User: The site I want to cover is a bundle of helices whose surface mixes oily side chains with many acidic ones, plus an arginine at one edge. A binder has to bury the greasy part without leaving those charges unanswered. The target is a hemerythrin HHE cation binding domain protein from Sphaerotilaceae, and the binder is a small helical protein.
Target sequence: MSNGSLQALHARASSRARPETSEALSPMEVLDADHRQMVVMLAKLGSLVDAGNDLSAQPMRALALEVHGFFGEHARRHHADEEQHIFPDLLNSSDASVRAHAERLQQDHRWLEQDWLELAPSISCVADGIGGIDEDMLREAIGIFTALYQEHIVLEESIAYPEARRAQAAAEAGRALRRATALAEASTG
Starting binder sequence: MTRLEEEIEAQSEEIDEFLAKLAESGGLPDALEEIADAYDDDELREIAEEVEDSDDDDEIVRLLRRFVVRLAERQGSLAGARHELFFSVMRAAQ

Predicted structure:
Amino acid sequence: MSNGSLQALHARASSRARPETSEALSPMEVLDADHRQMVVMLAKLGSLVDAGNDLSAQPMRALALEVHGFFGEHARRHHADEEQHIFPDLLNSSDASVRAHAERLQQDHRWLEQDWLELAPSISCVADGIGGIDEDMLREAIGIFTALYQEHIVLEESIAYPEARRAQAAAEAGRALRRATALAEASTG
Amino acid sequence: MTRLEEEIEAQSEEIDEFLAKLAESGGLPDALEEIADAYDDDELREIAEEVEDSDDDDEIVRLLRRFVVRLAERQGSLAGARHELFFSVMRAAQ
């Protein structure tokens, strides 16, 4: 029997399951990392319709499979995370412009998720090596999907995320003030 | 609104090419009606009816330009309006 063999197996499983960095990402760091990955995945999606690329070649089929999995699952979880942890702070803002941005961002999520359902069969066909894809229509659809996603990410990073941070900091400061007041009253009383 | 107007003007040729492709779709009248109903917007409905009644491709493109401009005004986004129009037409054509 060998403890070294069991420990080596455990180490390989742990290495596969987690990044090399040991510290957990904060919720905002996870969301920012998701956006970096989305930018990469949108570029990969666009590559499928670049002039000169052979969609039947293994690199393109592998790329199609990768983007299919990403937009079909991970992107939807990212949208849900924002709707749970970011957008409520904006929807509760006293600033009508901030509330309007949040409403548009929620609508964007619905549109992007529905659009992906329209794109996904074609992307699956590419991944499977199935012919008969209308490449001109796919190129137009990918371009429109990408443009909306890019505008969406810019709006989130330039307005929504900073506003959510400001709202969370203000709420935290208010709680700290109430605690300090309560402690001061207890000391005098 | 001023930023939206500038964006539309800057992309005018691209928008017209986009609309010319959509004008050939068999799903166009149904898509326009669906969008107009979703927004409950009388201007969008009027344009959708004019498109349905027209057999002049150049007129249809001009009407679609008015439609996408009005839709972008309702949404505050040209990219959003192009997206909604394009994918609604794709769904209706099936």
The structures are predicted, and each change is judged by comparing how a structure prediction model rates the interfaces, so nothing here is measured. The starting design is the first parent. Would isoleucine in place of Phe86 make the binder better?

Reply: Probably not; it is predicted to be much worse, so the parent stays. Phe86 sits on the binder's fifth helix, where its ring rests against the target's Glu140, Ala141 and Ile144. With isoleucine, the model no longer settles on a way for the two proteins to dock, so there are no new contacts to read. A likely reason is that isoleucine is smaller and has no aromatic ring, so it fills less of this patch.

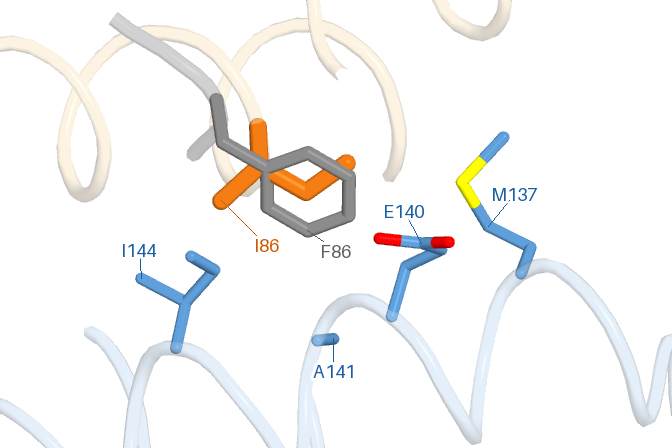
Isoleucine in place of the binder's Phe86 (old side chain gray, new one orange), near the target's Met137, Glu140, Ala141 and Ile144 (blue). In every panel, a dashed line is a polar contact in that particular model; a bond that most other predictions lack is treated as absent in the text.

User: Same parent, same helix. Is the effect of methionine in place of His83 on affinity positive, negative, or null?

Reply: Negative, and strongly so in the prediction; the parent is kept. His83 lies against the target's Trp111, Asp115 and Leu148, and it also hydrogen-bonds to Asp115. Methionine is oily enough for the tryptophan and leucine, but it cannot offer Asp115 a hydrogen bond, which may be why the predicted docking falls apart.

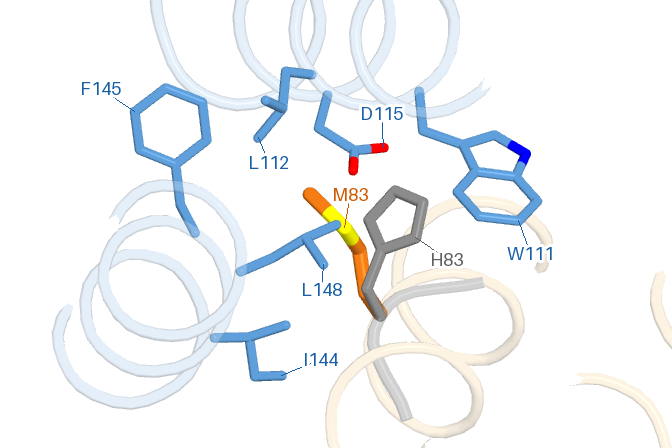
Methionine in place of the binder's His83, near the target's Trp111, Leu112, Asp115, Ile144, Phe145 and Leu148.

User: My supervisor asked me to check a double change, so I would be grateful for your help: serine in place of Gln75 on helix 4, together with leucine in place of Phe87 on helix 5. Is that version a better binder than the parent?

Reply: No, it's predicted to be a far poorer binder, and the parent remains. Gln75 lies against the target's Trp111, while Phe87 covers Asp115, Glu118, Ala141 and Ile144. Both replacements are smaller, so lost coverage is a reasonable guess, but the model gives no dependable arrangement to confirm it. Nor can this trial say which of the two changes does the harm.

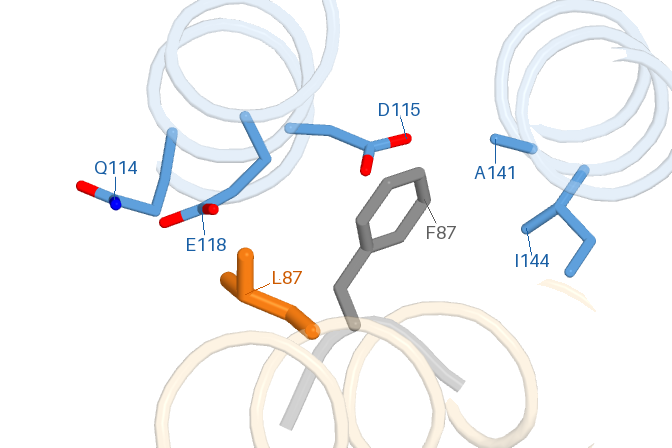
Leucine in place of the binder's Phe87, near the target's Gln114, Asp115, Glu118, Ala141 and Ile144.

User: Now helix 1. Does tyrosine in place of Phe18 reduce binding to the target?

Reply: Yes, the model expects it to reduce binding severely, so the parent is unchanged. Phe18 presses against the target's Ile144. Tyrosine keeps the ring but adds a polar hydroxyl, which probably suits an oily isoleucine less well. Again the predicted complex is too uncertain to show where the new side chain goes.

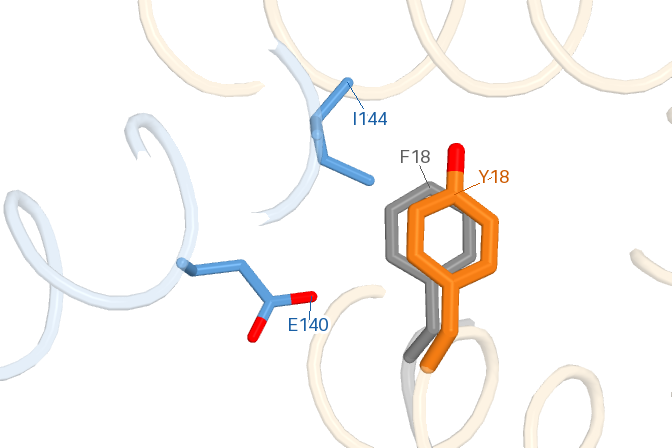
Tyrosine in place of the binder's Phe18, near the target's Glu140 and Ile144.

User: Would valine in place of Tyr39, on helix 2, combined with leucine in place of His83 make the binder better?

Reply: Probably not; it looks much worse in the prediction, and the parent holds its place. Tyr39 only grazes the target's Trp111, whereas His83 has the fuller set of contacts already described, including the hydrogen bond to Asp115. Leucine cannot make that bond, which may contribute, but the two changes arrive together and no reliable docked structure comes out to separate them.

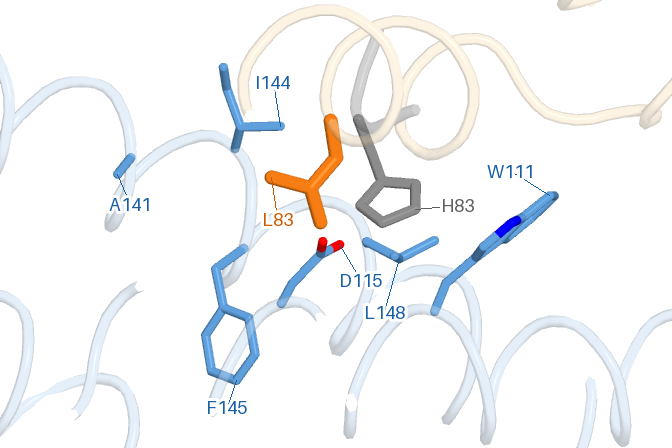
Leucine in place of the binder's His83, from the double change with Tyr39, near the target's Trp111, Asp115, Ala141, Ile144, Phe145 and Leu148.

User: Then take it apart. Is the effect of leucine in place of His83 alone on affinity positive, negative, or null?

Reply: Negative, again by a wide margin in the prediction; the parent stays. So this change is enough to spoil the modelled complex with Tyr39 left intact. Leucine, like methionine, is oily and cannot hydrogen-bond to the target's Asp115 through its side chain. That shared gap is the simplest explanation for both failures.

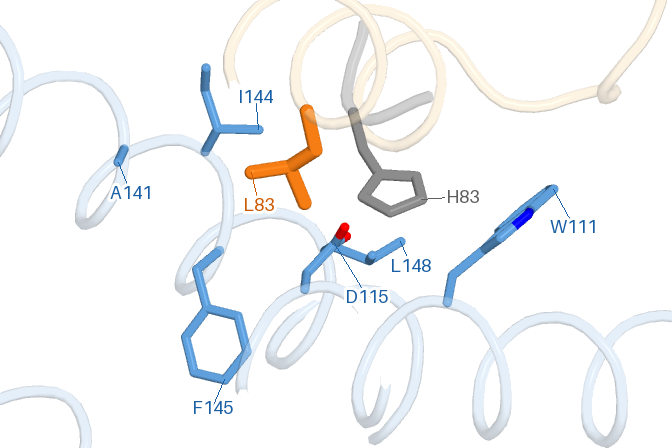
Leucine alone in place of the binder's His83, near the target's Trp111, Asp115, Ala141, Ile144, Phe145 and Leu148.

User: My supervisor also asked about valine in place of Met90, further along helix 5. Is it a better binder than the parent?

Reply: Yes, it's the better binder according to the prediction, and it becomes the new parent. The contacts explain little of this: Met90 has no lasting contact with the target, and Val90 merely brushes Glu118 and Met137. The gain is best taken as a result without a clear cause.

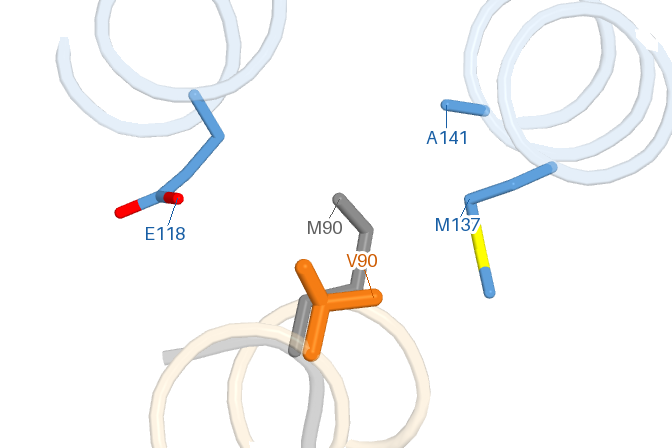
Valine in place of the binder's Met90, near the target's Glu118, Met137 and Ala141.

User: With Val90 in the parent, does valine in place of Ala79, at the start of helix 5, reduce binding to the target?

Reply: No, it is predicted to increase it, and this version becomes the parent. Ala79 is so small that it only skims the target's Leu148 and Glu151. Val79 sits firmly against Ala147, Leu148 and Glu151. A slightly larger oily side chain probably buries more of this surface.

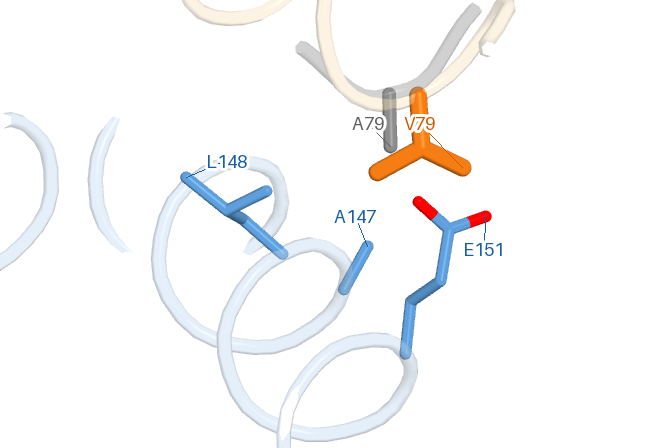
Valine in place of the binder's Ala79, near the target's Ala147, Leu148 and Glu151.

User: Would leucine in place of Lys21, on helix 1, make this parent better?

Reply: Probably not; it is predicted to be worse, so the parent with Val79 and Val90 stays. Lys21 forms a salt bridge with the target's Glu140. Leu21 does find neighbors, lying against Asp136, Met137 and Glu140, but two of those are acidic and leucine has no charge to answer them. The binder's Arg82 picks up a salt bridge with Glu140, yet that seems not to compensate.

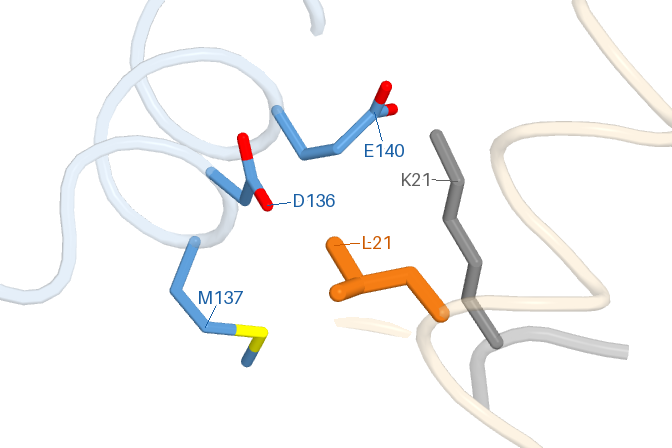
Leucine in place of the binder's Lys21, near the target's Asp136, Met137 and Glu140.

User: Is the effect of proline in place of Arg3, near the start of helix 1, plus aspartate in place of Glu84, on helix 5, positive, negative, or null?

Reply: Negative, and by a large predicted margin; the parent is retained. The contacts hardly account for it. Arg3 does not touch the target before or after, and Glu84 gives up only a glancing contact with the target's Trp111. Elsewhere, the binder's Gln94 loses a hydrogen bond to Glu118. The trial cannot tell which change is responsible.

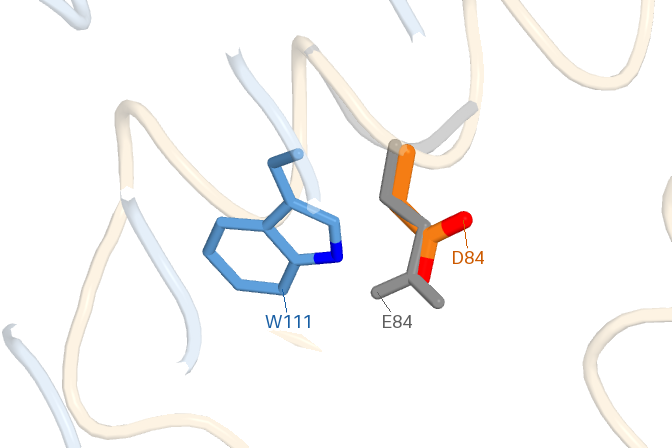
Aspartate in place of the binder's Glu84, near the target's Trp111.

User: My supervisor would like a check on arginine in place of Gly80, on helix 5. Is it a better binder than the parent?

Reply: No, the prediction puts them on par, so the parent does not change. Gly80 can do little more than skim Leu148 and Glu151. Arg80 reaches across the target's Arg104, Trp111, Leu148 and Glu151 and forms salt bridges with Asp108 and Glu151. Against that, it sits close to the like-charged Arg104, while the binder's Phe18 loses its hold on Ile144 and Gln75 its contact with Trp111. Gains and losses may roughly cancel.

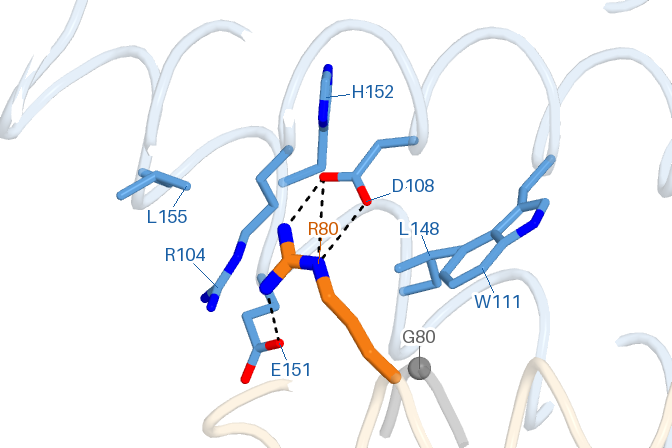
Arginine in place of the binder's Gly80, near the target's Arg104, Asp108, Trp111, Leu148, Glu151, His152 and Leu155.

User: Does arginine in place of Glu52, on helix 3, reduce binding to the target?

Reply: No, predicted binding holds at about the same level, and the parent carries on unaltered. Neither Glu52 nor Arg52 has a lasting contact with the target. Even a full reversal of charge seems to matter little when the side chain is away from the interface.

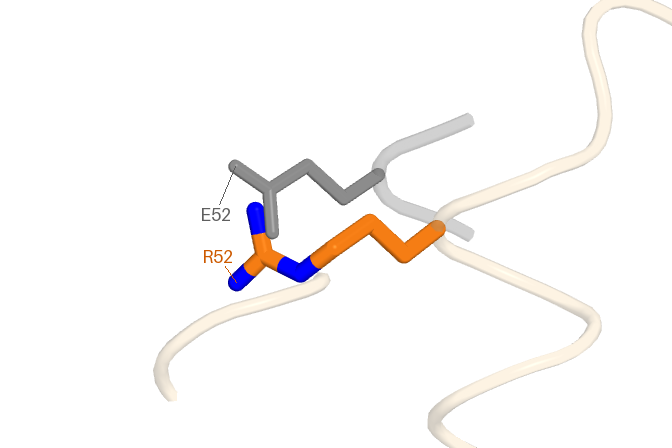
Arginine in place of the binder's Glu52, with no target residue close enough to be drawn.

User: Tyr39 came up earlier only alongside His83. Would alanine in place of Tyr39 make the binder better?

Reply: Probably not; it looks worse in the prediction, and the parent is kept. Tyr39 has just a light contact with the target's Trp111, and Ala39 has none. Losing a large aromatic side chain beside a tryptophan may cost something, though so slight a contact explains the result only in part.

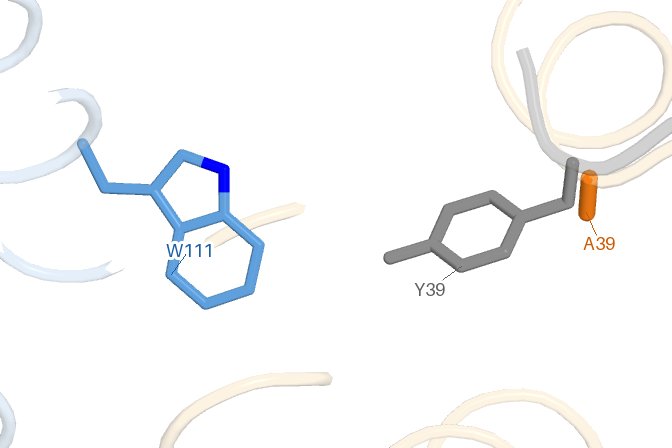
Alanine in place of the binder's Tyr39, near the target's Trp111.

User: Back to Gly80, this time with a partner on helix 1. Is the effect of methionine in place of Phe18 together with arginine in place of Gly80 positive, negative, or null?

Reply: Positive, in the prediction, and this pair joins Val79 and Val90 in the new parent. Arg80 makes the same contacts as when it was tried alone, including salt bridges with the target's Asp108 and Glu151. The difference is at position 18: Met18 rests against Glu140 and Ile144, whereas Phe18 lost Ile144 once Arg80 was present. Perhaps flexible, oily methionine fits better beside this arginine. Lys21, Arg82 and Arg91 also gain contacts with target acids, though Gln75 still loses Trp111. Methionine has not been tried alone, so the credit belongs to the pair.

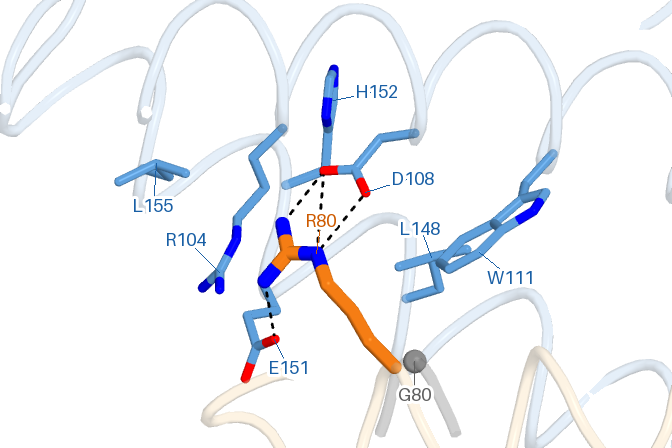
Arginine in place of the binder's Gly80, from the double change with Phe18, near the target's Arg104, Asp108, Trp111, Leu148, Glu151, His152 and Leu155.

User: My supervisor asked about the loop just before helix 5: histidine in place of Ser77. Is it a better binder than this parent?

Reply: No, it's predicted to be a poorer binder, and the parent stands. Ser77 hydrogen-bonds to the target's Glu151. His77 gives that up and lies against Arg104 instead. Around it, Lys21 and Arg82 lose their salt bridges with Glu140, and Arg80 loses some of its contact with Glu151. Trading a partner for an acid against a place beside a positive charge is a likely part of the cost.

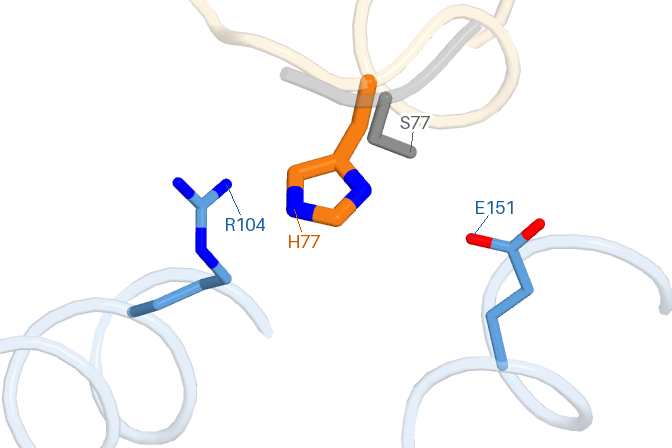
Histidine in place of the binder's Ser77, near the target's Arg104 and Glu151.

User: Which design is best overall, and what does this target want from a binder?

Reply: The best is the parent just defended, carrying Met18, Val79, Arg80 and Val90. It is predicted to be far better than the starting design.
Final binder sequence: MTRLEEEIEAQSEEIDEMLAKLAESGGLPDALEEIADAYDDDELREIAEEVEDSDDDDEIVRLLRRFVVRLAERQGSLVRARHELFFSVVRAAQ

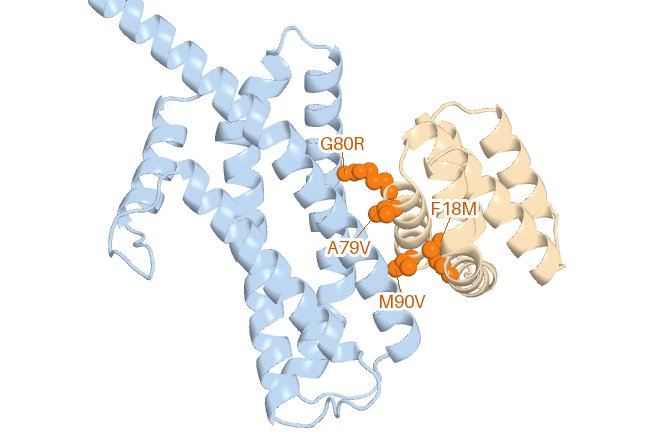
The whole final complex, with the target pale blue, the binder pale orange, and the changed side chains at positions 18, 79, 80 and 90 as orange spheres.

The predictions favor a binder that covers the oily strip and answers the acids around it. On helix 5, keep Phe86 against Ala141 and Ile144; isoleucine there looks very costly. Phe87 covers the same two residues and probably deserves the same care, though it was changed only along with Gln75. Keep His83, which meets Trp111, Leu148 and Asp115 at once: neither oily substitute is tolerated. Position 79 favors a modest oily side chain such as valine.

For the acids, a positive charge at position 21 suits Glu140 and Asp136, and a small hydroxyl side chain at position 77 suits Glu151. Arginine at position 80 reaches Asp108 and Glu151, but is predicted to help only alongside methionine at 18. Position 18 itself wants an oily side chain facing Ile144; tyrosine's added hydroxyl looks harmful. Tyr39 is worth keeping despite its light touch.

Avoid shrinking the aromatic residues, putting uncharged side chains where an acid needs an answer, and expecting much from positions far from the target, such as 52. The benefit of valine at 90 remains unexplained, so it is a weaker guide than the rest.